Nanobody swaps against a predicted bacterial endonuclease

The target was a predicted bacterial endonuclease distantly related to archaeal Holliday junction resolvase, possibly one domain of it.

Target sequence: MSNFELQEKAVKAATRFIERKGYELLEAGWTSPEGTRIDLVANDEDTLVFIDVTATEYGEGGFEGGKVKRSDLEIAAASWLAGNSPDGEIQVRFDIIDMLVVSADRALLRHHINAFSCGVE

Starting nanobody, numbered sequentially: QVQLVESGGGSVQAGGSLRLSCAASGQTSSIFMMGWFRQAPGKEREGVAALVPKVNRTYYADSVKGRFTVSLDNAKNTVYLQMNSLKPEDTALYYCAAAFSLLYYPGNPRSYDYWGQGTQVTVSA

The predicted pose of the binder on its target:
């Protein structure tokens, strides 16, 4: 499976996962003017969540954590907000969803809520 | 440990222009975002404009779009707010603010860690 196909499937699986947790999906696959990709943008109640999704095939190492630097993701999130600003007091959060693909139809998933808080990478 | 000093406030007639300055000192390399806020008597502090220095990305409140421009002089660690076509409704105490990370929406005062003391802008009819 190509890296693009793996990532596309991972983002779709992550979308289903967060929707089952009650998040409202706002954006999938958005690229900032600076070239940084945000895989998912979603509401978790009163919090706007920017999510970096990574996927690795079994046997290439374990879970990898995020693929985007905190600072680059923050810049991309600010750019998204410049074009999509709602009024009010929206808190912002950065999550990682990290997937390990075991077979064609089976993956393990870890959701790291607030993975970049107090943000030294 | 960032200090912010605003200047450039004053009185002007409607339709006039002013340029505010905010000089930053201290650990300015840690600044992720700078914002301009204003507070009129009896009103809550509201976001006016914001700028992310590293990429020069800007944000404006709808009420000031097309009239106000935020800009940065990296050499002087100074952010400017050019205010054109001023209206009496723009009368307020204007604050500069700095944030180390994106924790809230850029127009939300809670995003900002450091604040200046403010400079008064008064626009007469």

Nothing was measured experimentally; all structures and binding effects were computed.

Mutant 1. The binder's Arg57→Ile and Asn108→Ser were made together. Arg57, in CDR2, had touched the target's Pro33, salt-bridged to Glu34 and hydrogen-bonded to Ser79; Asn108, in CDR3, had grazed target Gly88 and Glu89. This variant was predicted to bind better and became the running best. Ile57 lay against the target helix at Ala78 and Ser79, binder Tyr59 gained target Leu81, and Ser108 stayed peripheral. Nonpolar packing may have outweighed the lost polar bonds, though neither swap was tested alone.

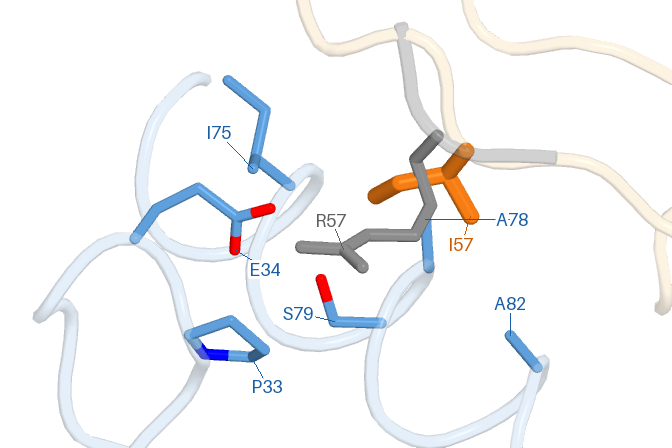
Arg57→Ile near target Pro33, Glu34, Ala78 and Ser79, with the old side chain gray, the new one orange and target residues blue. Only one of the repeated predictions is pictured each time, with dashes for its possible hydrogen bonds; the description keeps to bonds found in a majority of the models.

Mutant 2. The swaps were Thr58→Met, Tyr59→Met and Arg110→His. In CDR2, Tyr59 had covered the target's Ala78, Leu81 and Ala82 and hydrogen-bonded to the Ala78 backbone. Thr58 had brushed target Ala82, and CDR3's Arg110 target Glu89. The combination weakened predicted binding and was dropped. His110 gained a hydrogen bond to Glu89, but Met59 kept only Ala82, suggesting that a flexible chain covered the helix less well than a ring.

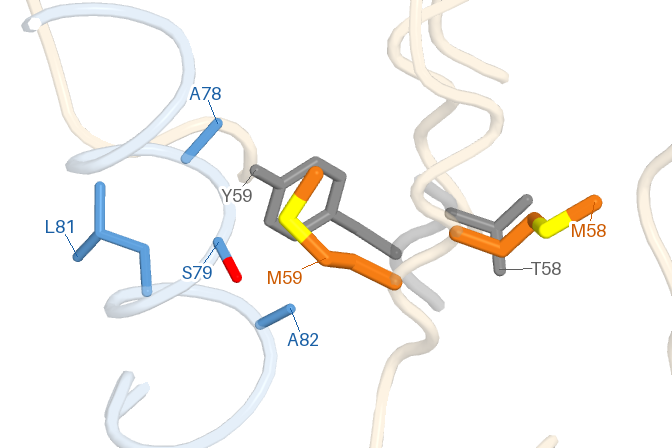
Tyr59→Met and Thr58→Met beside target Ala78, Leu81 and Ala82.

Mutant 3. CDR3 received Ser101→His, Tyr105→Phe and Gly107→Leu. Ser101 had scarcely reached the target's Arg70 and Glu74. Tyr105 had rested on target Ser85 and Pro86, hydrogen-bonded to Ser85 and paired backbones with Ile90; Gly107 had no lasting contact. The model indicated a much stronger interface, and all three were carried forward. His101 lay against both Arg70 and Glu74 and hydrogen-bonded to each. Phe105 lost the Ser85 hydrogen bond but added target Leu81, while Leu107 stayed clear. Histidine, able to donate and accept hydrogen bonds, plausibly suited the oppositely charged pair, although its share was not isolated.

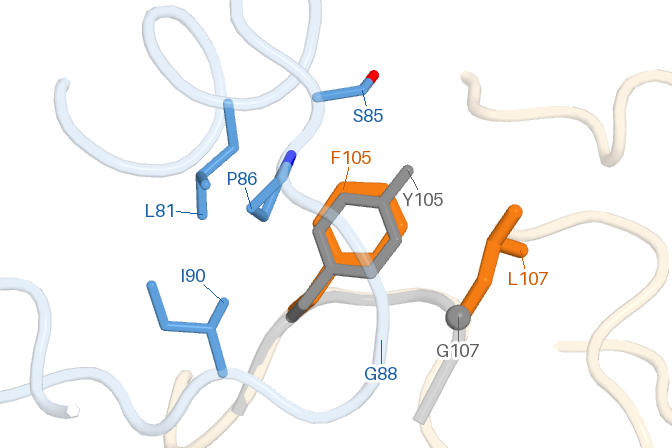
Tyr105→Phe and Gly107→Leu with target Leu81, Ser85, Pro86 and Ile90.

Mutant 4. Phe32→Tyr was paired with Arg110→Lys. Phe32, in CDR1, had sat on the target's Glu74 and Ile75, and Arg110 had skimmed Glu89. The binder's predicted hold was far weaker, and the pair was discarded. No reliable bound arrangement emerged. A hydroxyl beside nonpolar Ile75 may have been costly, but Lys110 could also have contributed.

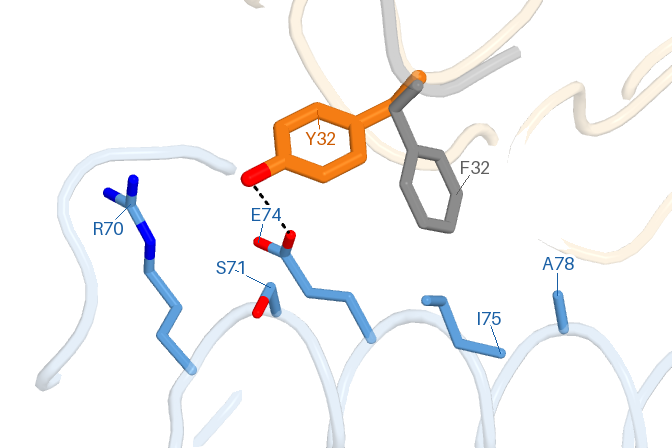
Phe32→Tyr beside target Glu74 and Ile75.

Mutant 5. The CDR3 swaps were Tyr104→Val and Pro106→Leu. Tyr104 had leaned on the target's strand residue Gln91, and Pro106 had grazed Leu81. Computed binding strength seemed far lower than for the running best, which stayed. Val104 touched target Glu89 instead, and binder Ile57 and Tyr59 both lost target Ala78. Removing the rigid proline may have unsettled the loop and shifted the binder.

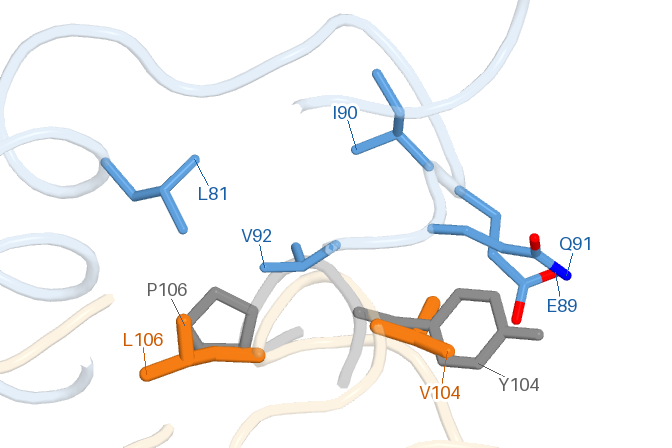
Tyr104→Val and Pro106→Leu near target Leu81, Glu89 and Gln91.

Mutant 6. This combined Val55→Leu, Phe100→Arg and Leu103→Ser. Val55, in CDR2, had touched the target's Glu34 and Ile75. In CDR3, Phe100 had brushed target Glu74, and Leu103 had paired backbones with Val92. The variant was predicted to bind worse and was set aside. Leu55 kept only Ile75, Arg100 found no steady partner, and Ser103 preserved the backbone bond. These small losses did not single out a cause.

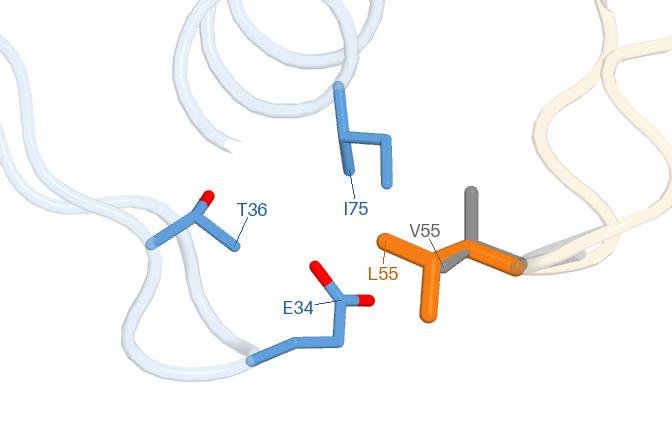
Val55→Leu near target Glu34 and Ile75.

Mutant 7. His101→Val came with Arg110→Asn. His101 had bridged the target's Arg70 and Glu74, while Arg110 had lain at the edge of Glu89. The swaps greatly weakened predicted binding and were not kept. The model could not place the binder with confidence. Valine's short, nonpolar side chain could not hydrogen-bond to the charged pair, a likely cost, though Asn110 was not ruled out.

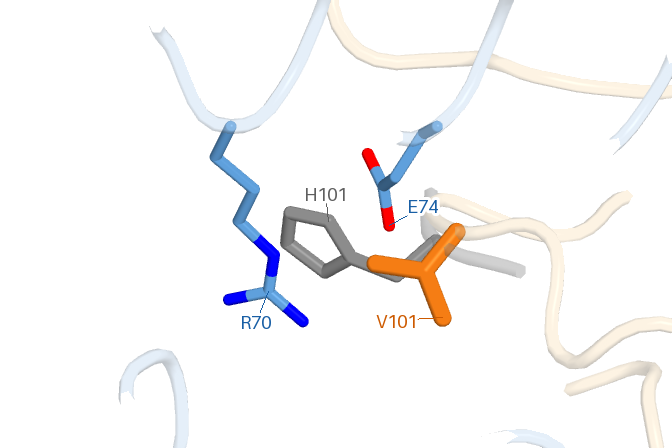
His101→Val, laid onto the earlier design's pose, with target Arg70 and Glu74.

Mutant 8. The swaps were Leu102→Tyr and Phe105→Val. Leu102, in CDR3, had nestled among the target's Ala77, Ala78, Leu81 and Val92, its backbone bonded to Glu74. Phe105 had touched target Leu81, Ser85 and Pro86 and paired backbones with Ile90. The model indicated a much weaker interface, so the running best stood. No dependable complex was obtained. Tyrosine was perhaps too large and polar for the hydrophobic pocket between helix and strand, although the valine clouded that reading.

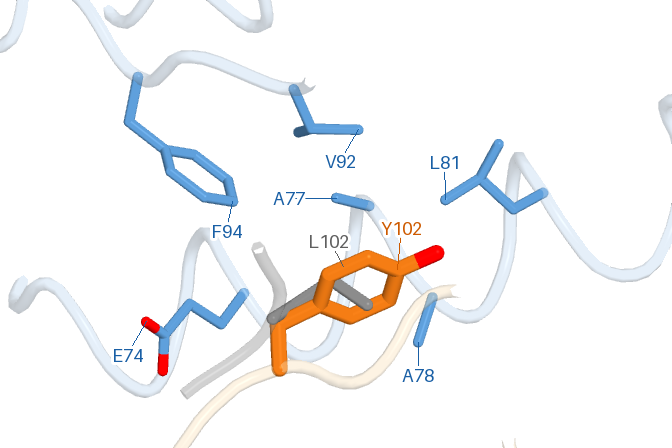
Leu102→Tyr among target Ala77, Ala78, Leu81 and Val92.

Mutant 9. This carried Phe32→Met, Val55→Ile and Phe105→Leu. Phe32 had covered the target's Glu74 and Ile75, Val55 its Glu34 and Ile75, and Phe105 its Leu81, Ser85 and Pro86. The binder's predicted hold was about unchanged, and the swaps were not adopted. Met32 and Ile55 kept their predecessors' partners, and Leu105 lay on target Leu81, Pro86 and Ile90 with the backbone pairing intact. These sites apparently accepted other nonpolar shapes.

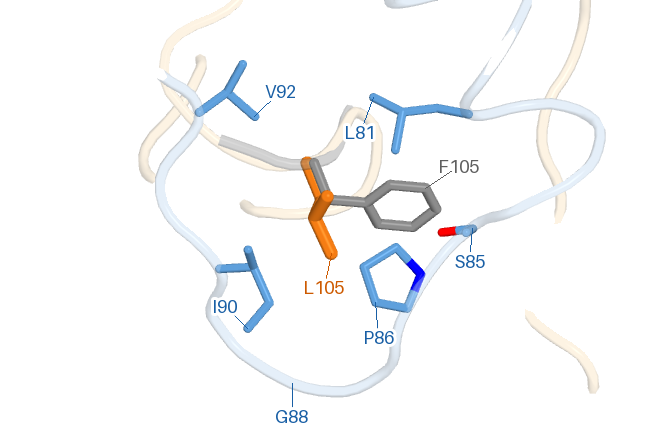
Phe105→Leu near target Leu81, Pro86 and Ile90.

Mutant 10. Tyr59→Glu was made with Leu103→Asn. Tyr59 had spanned the target's Ala78, Leu81 and Ala82, and Leu103 had bonded through its backbone to Val92. Modelled binding strength seemed far below that of the running best, and both were dropped. Asn103 kept that bond and added one to target Arg70, but Glu59 held only Ala82, and binder Leu102 lost target Leu81. A carboxylate probably suited this nonpolar helix face poorly.

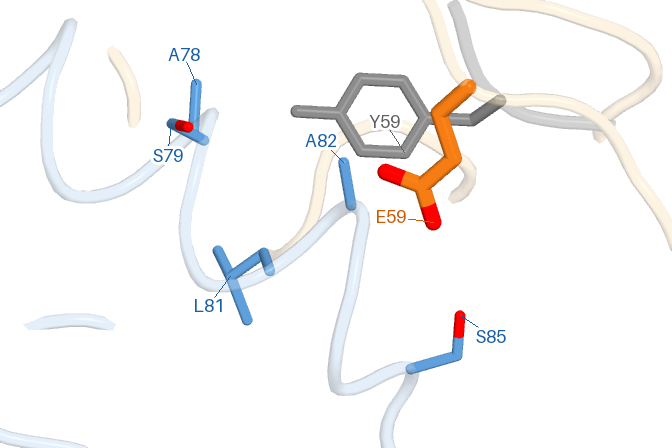
Tyr59→Glu beside target Ala78, Leu81 and Ala82.

Mutant 11. The swaps were Tyr59→Phe and Ser111→Gln. Tyr59 had lain on the target's Ala78, Leu81 and Ala82, hydrogen-bonded to the Ala78 backbone; Ser111, in CDR3, had no steady contact. The variant was predicted to bind better and became the running best. Phe59 kept all three packing partners without the hydrogen bond, and Gln111 stayed off the target. Binder Leu102 lost target Ala78, and Phe105 lost Leu81. The ring seemed to matter more than its hydroxyl, but the contacts did not explain the gain.

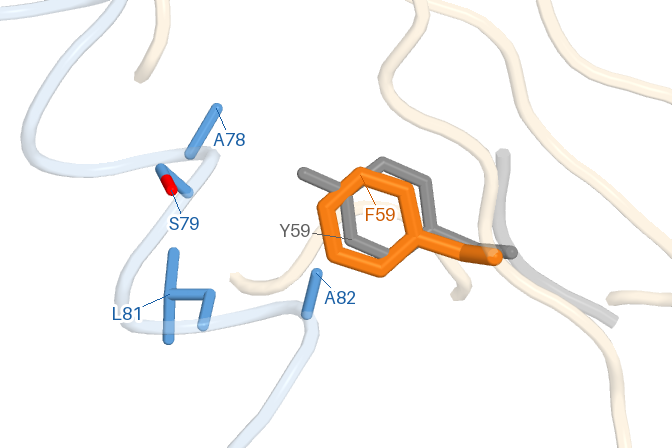
Tyr59→Phe beside target Ala78, Leu81 and Ala82.

Mutant 12. Phe32→Ser accompanied Phe100→Leu. Phe32 had rested on the target's Glu74 and Ile75, and Phe100 had just reached Glu74. The pair sharply weakened predicted binding and was discarded. The binder's placement became uncertain. Small, polar serine probably left Ile75 poorly covered, and losing the ring at 100 may have added to the cost.

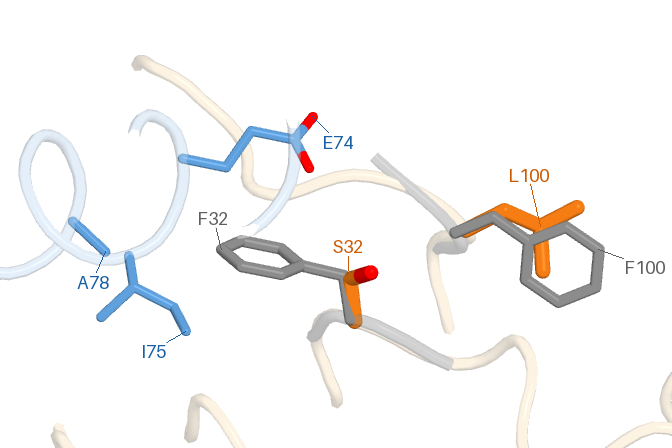
Phe32→Ser and Phe100→Leu, laid onto the earlier design's pose, near target Glu74, Ile75 and Ala78.

Mutant 13. His101→Tyr was combined with Tyr104→Asn. His101 had hydrogen-bonded to the target's Arg70 and Glu74, and Tyr104 had leaned on Gln91. The model indicated an interface of about equal strength, and the running best stayed. Tyr101 still lay on Arg70 and Glu74 but hydrogen-bonded to the backbone of target Gly119 instead, while Asn104 only skimmed the strand. The new bond may have offset the losses, and a ring at 104 appeared dispensable.

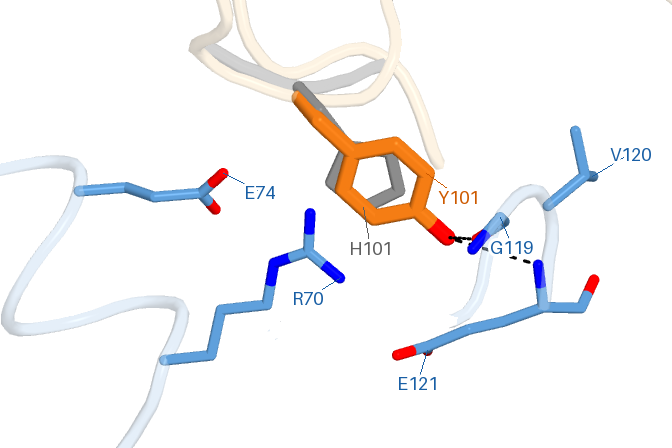
His101→Tyr with target Arg70, Glu74 and Gly119.

Mutant 14. This carried Phe32→Trp, Tyr104→Phe and Phe105→Ser. Phe32 had touched the target's Glu74 and Ile75, Tyr104 its Gln91, and Phe105 its Pro86 and Gly88 while pairing backbones with Ile90. The binder's computed hold was essentially unchanged, and nothing was carried forward. Trp32 covered target Glu74 and Ala78, and Phe104 touched Glu89 and Gln91. Ser105 kept the pairing and hydrogen-bonded to the backbones of target Gly88 and Ile90, perhaps making up for the missing ring.

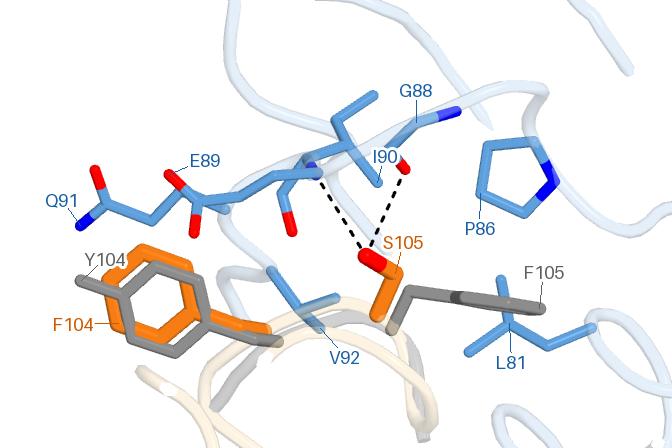
Phe105→Ser and Tyr104→Phe along target Gly88, Glu89, Ile90 and Gln91.

Mutant 15. The swaps were Phe32→Tyr, Phe100→Tyr and Tyr104→Phe. Phe32 had sat on the target's Glu74 and Ile75, Phe100 had grazed Glu74, and Tyr104 had touched Gln91. Predicted binding strength seemed far lower than for the running best, which remained. No trustworthy complex emerged. Phe104 had been tolerated in mutant 14, so suspicion fell on the added hydroxyls, particularly that of Tyr32, shared with mutant 4.

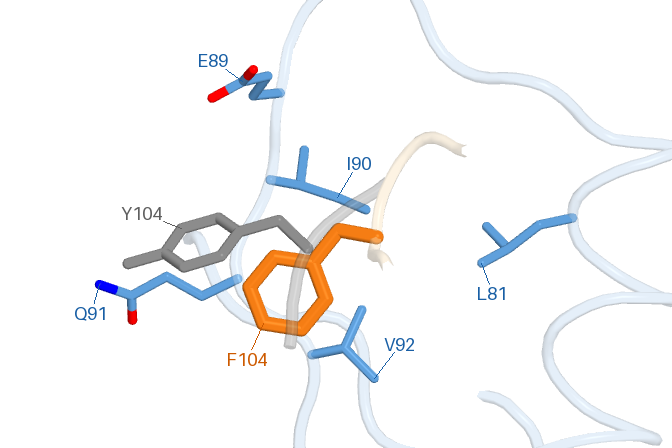
Tyr104→Phe near target Glu89, Ile90 and Gln91.

Mutant 16. His101→Arg was paired with Leu103→Lys. His101 had engaged the target's Arg70 and Glu74, and Leu103 had paired backbones with Val92. The variant was predicted to bind about the same and was not adopted. Lys103 kept the backbone bond. Arg101 lay against Arg70 despite their like charges and lost histidine's hydrogen bonds. The contacts did not explain this tolerance, but those bonds were apparently not essential.

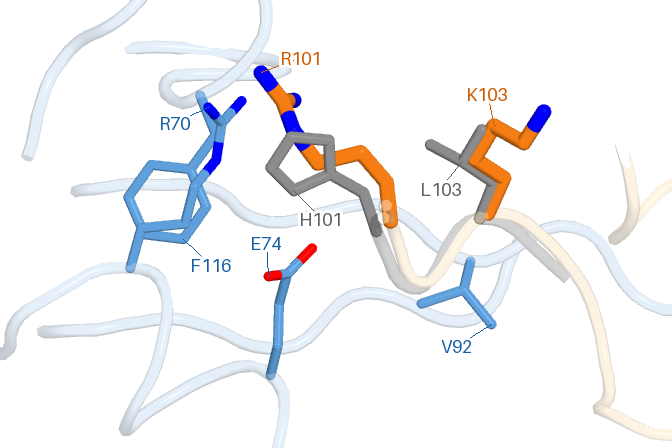
His101→Arg and Leu103→Lys near target Arg70, Glu74 and Val92.

Mutant 17. This combined Phe32→His, Thr58→Arg and Pro106→Ile. Phe32 had covered the target's Glu74 and Ile75, while Thr58 had brushed Ala82 and Pro106 Leu81. The swaps greatly weakened predicted binding and were dropped. The model settled on no convincing complex. A polar residue at 32 and loss of the proline both echoed earlier setbacks, so no single swap could be blamed.

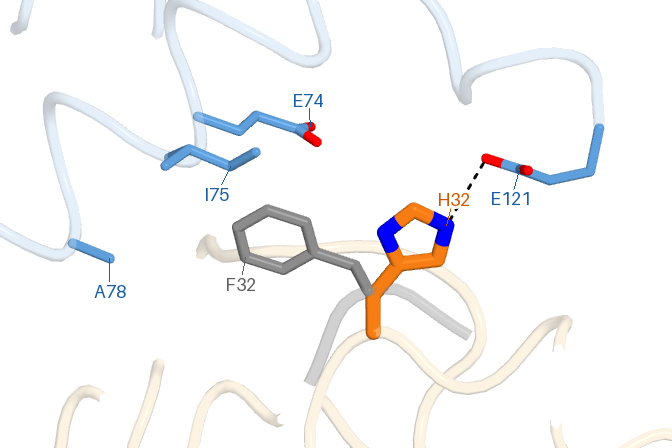
Phe32→His beside target Glu74, Ile75 and Ala78.

The best design overall was mutant 11, predicted to bind far better than the start, with a confidently modelled interface. It carried Arg57→Ile, Tyr59→Phe, Ser101→His, Tyr105→Phe, Gly107→Leu, Asn108→Ser and Ser111→Gln.

Final sequence: QVQLVESGGGSVQAGGSLRLSCAASGQTSSIFMMGWFRQAPGKEREGVAALVPKVNITFYADSVKGRFTVSLDNAKNTVYLQMNSLKPEDTALYYCAAAFHLLYFPLSPRQYDYWGQGTQVTVSA

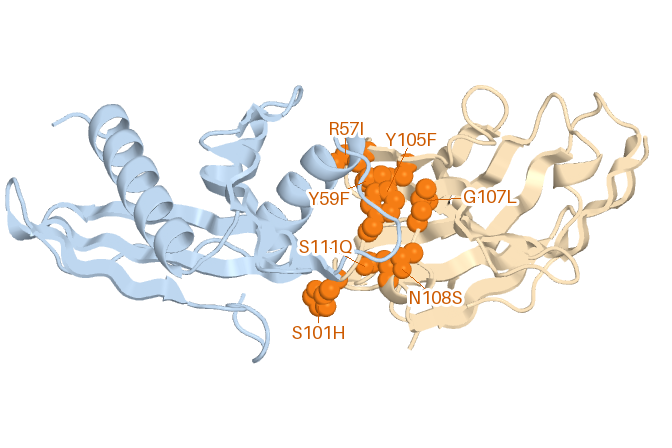
The whole final complex, with the target pale blue, the binder pale orange and side chains that differ from the start as orange spheres.

The predictions favored nonpolar cover along the target's helix from Glu74 to Ala82: Ile at binder position 57, Phe at 59, Val or Ile at 55, and Phe at 32, where Met and Trp were tolerated. Binder Leu102 filled the pocket lined by target Ala77, Leu81, Val92 and Phe94. At 101 they favored a sizeable side chain with a polar group reaching target Arg70, with His retained and Tyr or Arg comparable. Binder positions 103 and 105 paired backbones with target Val92 and Ile90 and allowed some variety, such as Lys at 103 and Leu or Ser at 105.

The predictions disfavored mutants with Tyr, His or Ser at 32, Met or Glu at 59, Val at 101, Tyr at 102, or Ser or Asn at 103. They also disfavored every mutant that replaced Phe100, Pro106 or Arg110, the last of which salt-bridged to target Glu89 in the final model. Because swaps always came in groups, each of these preferences remained an inference.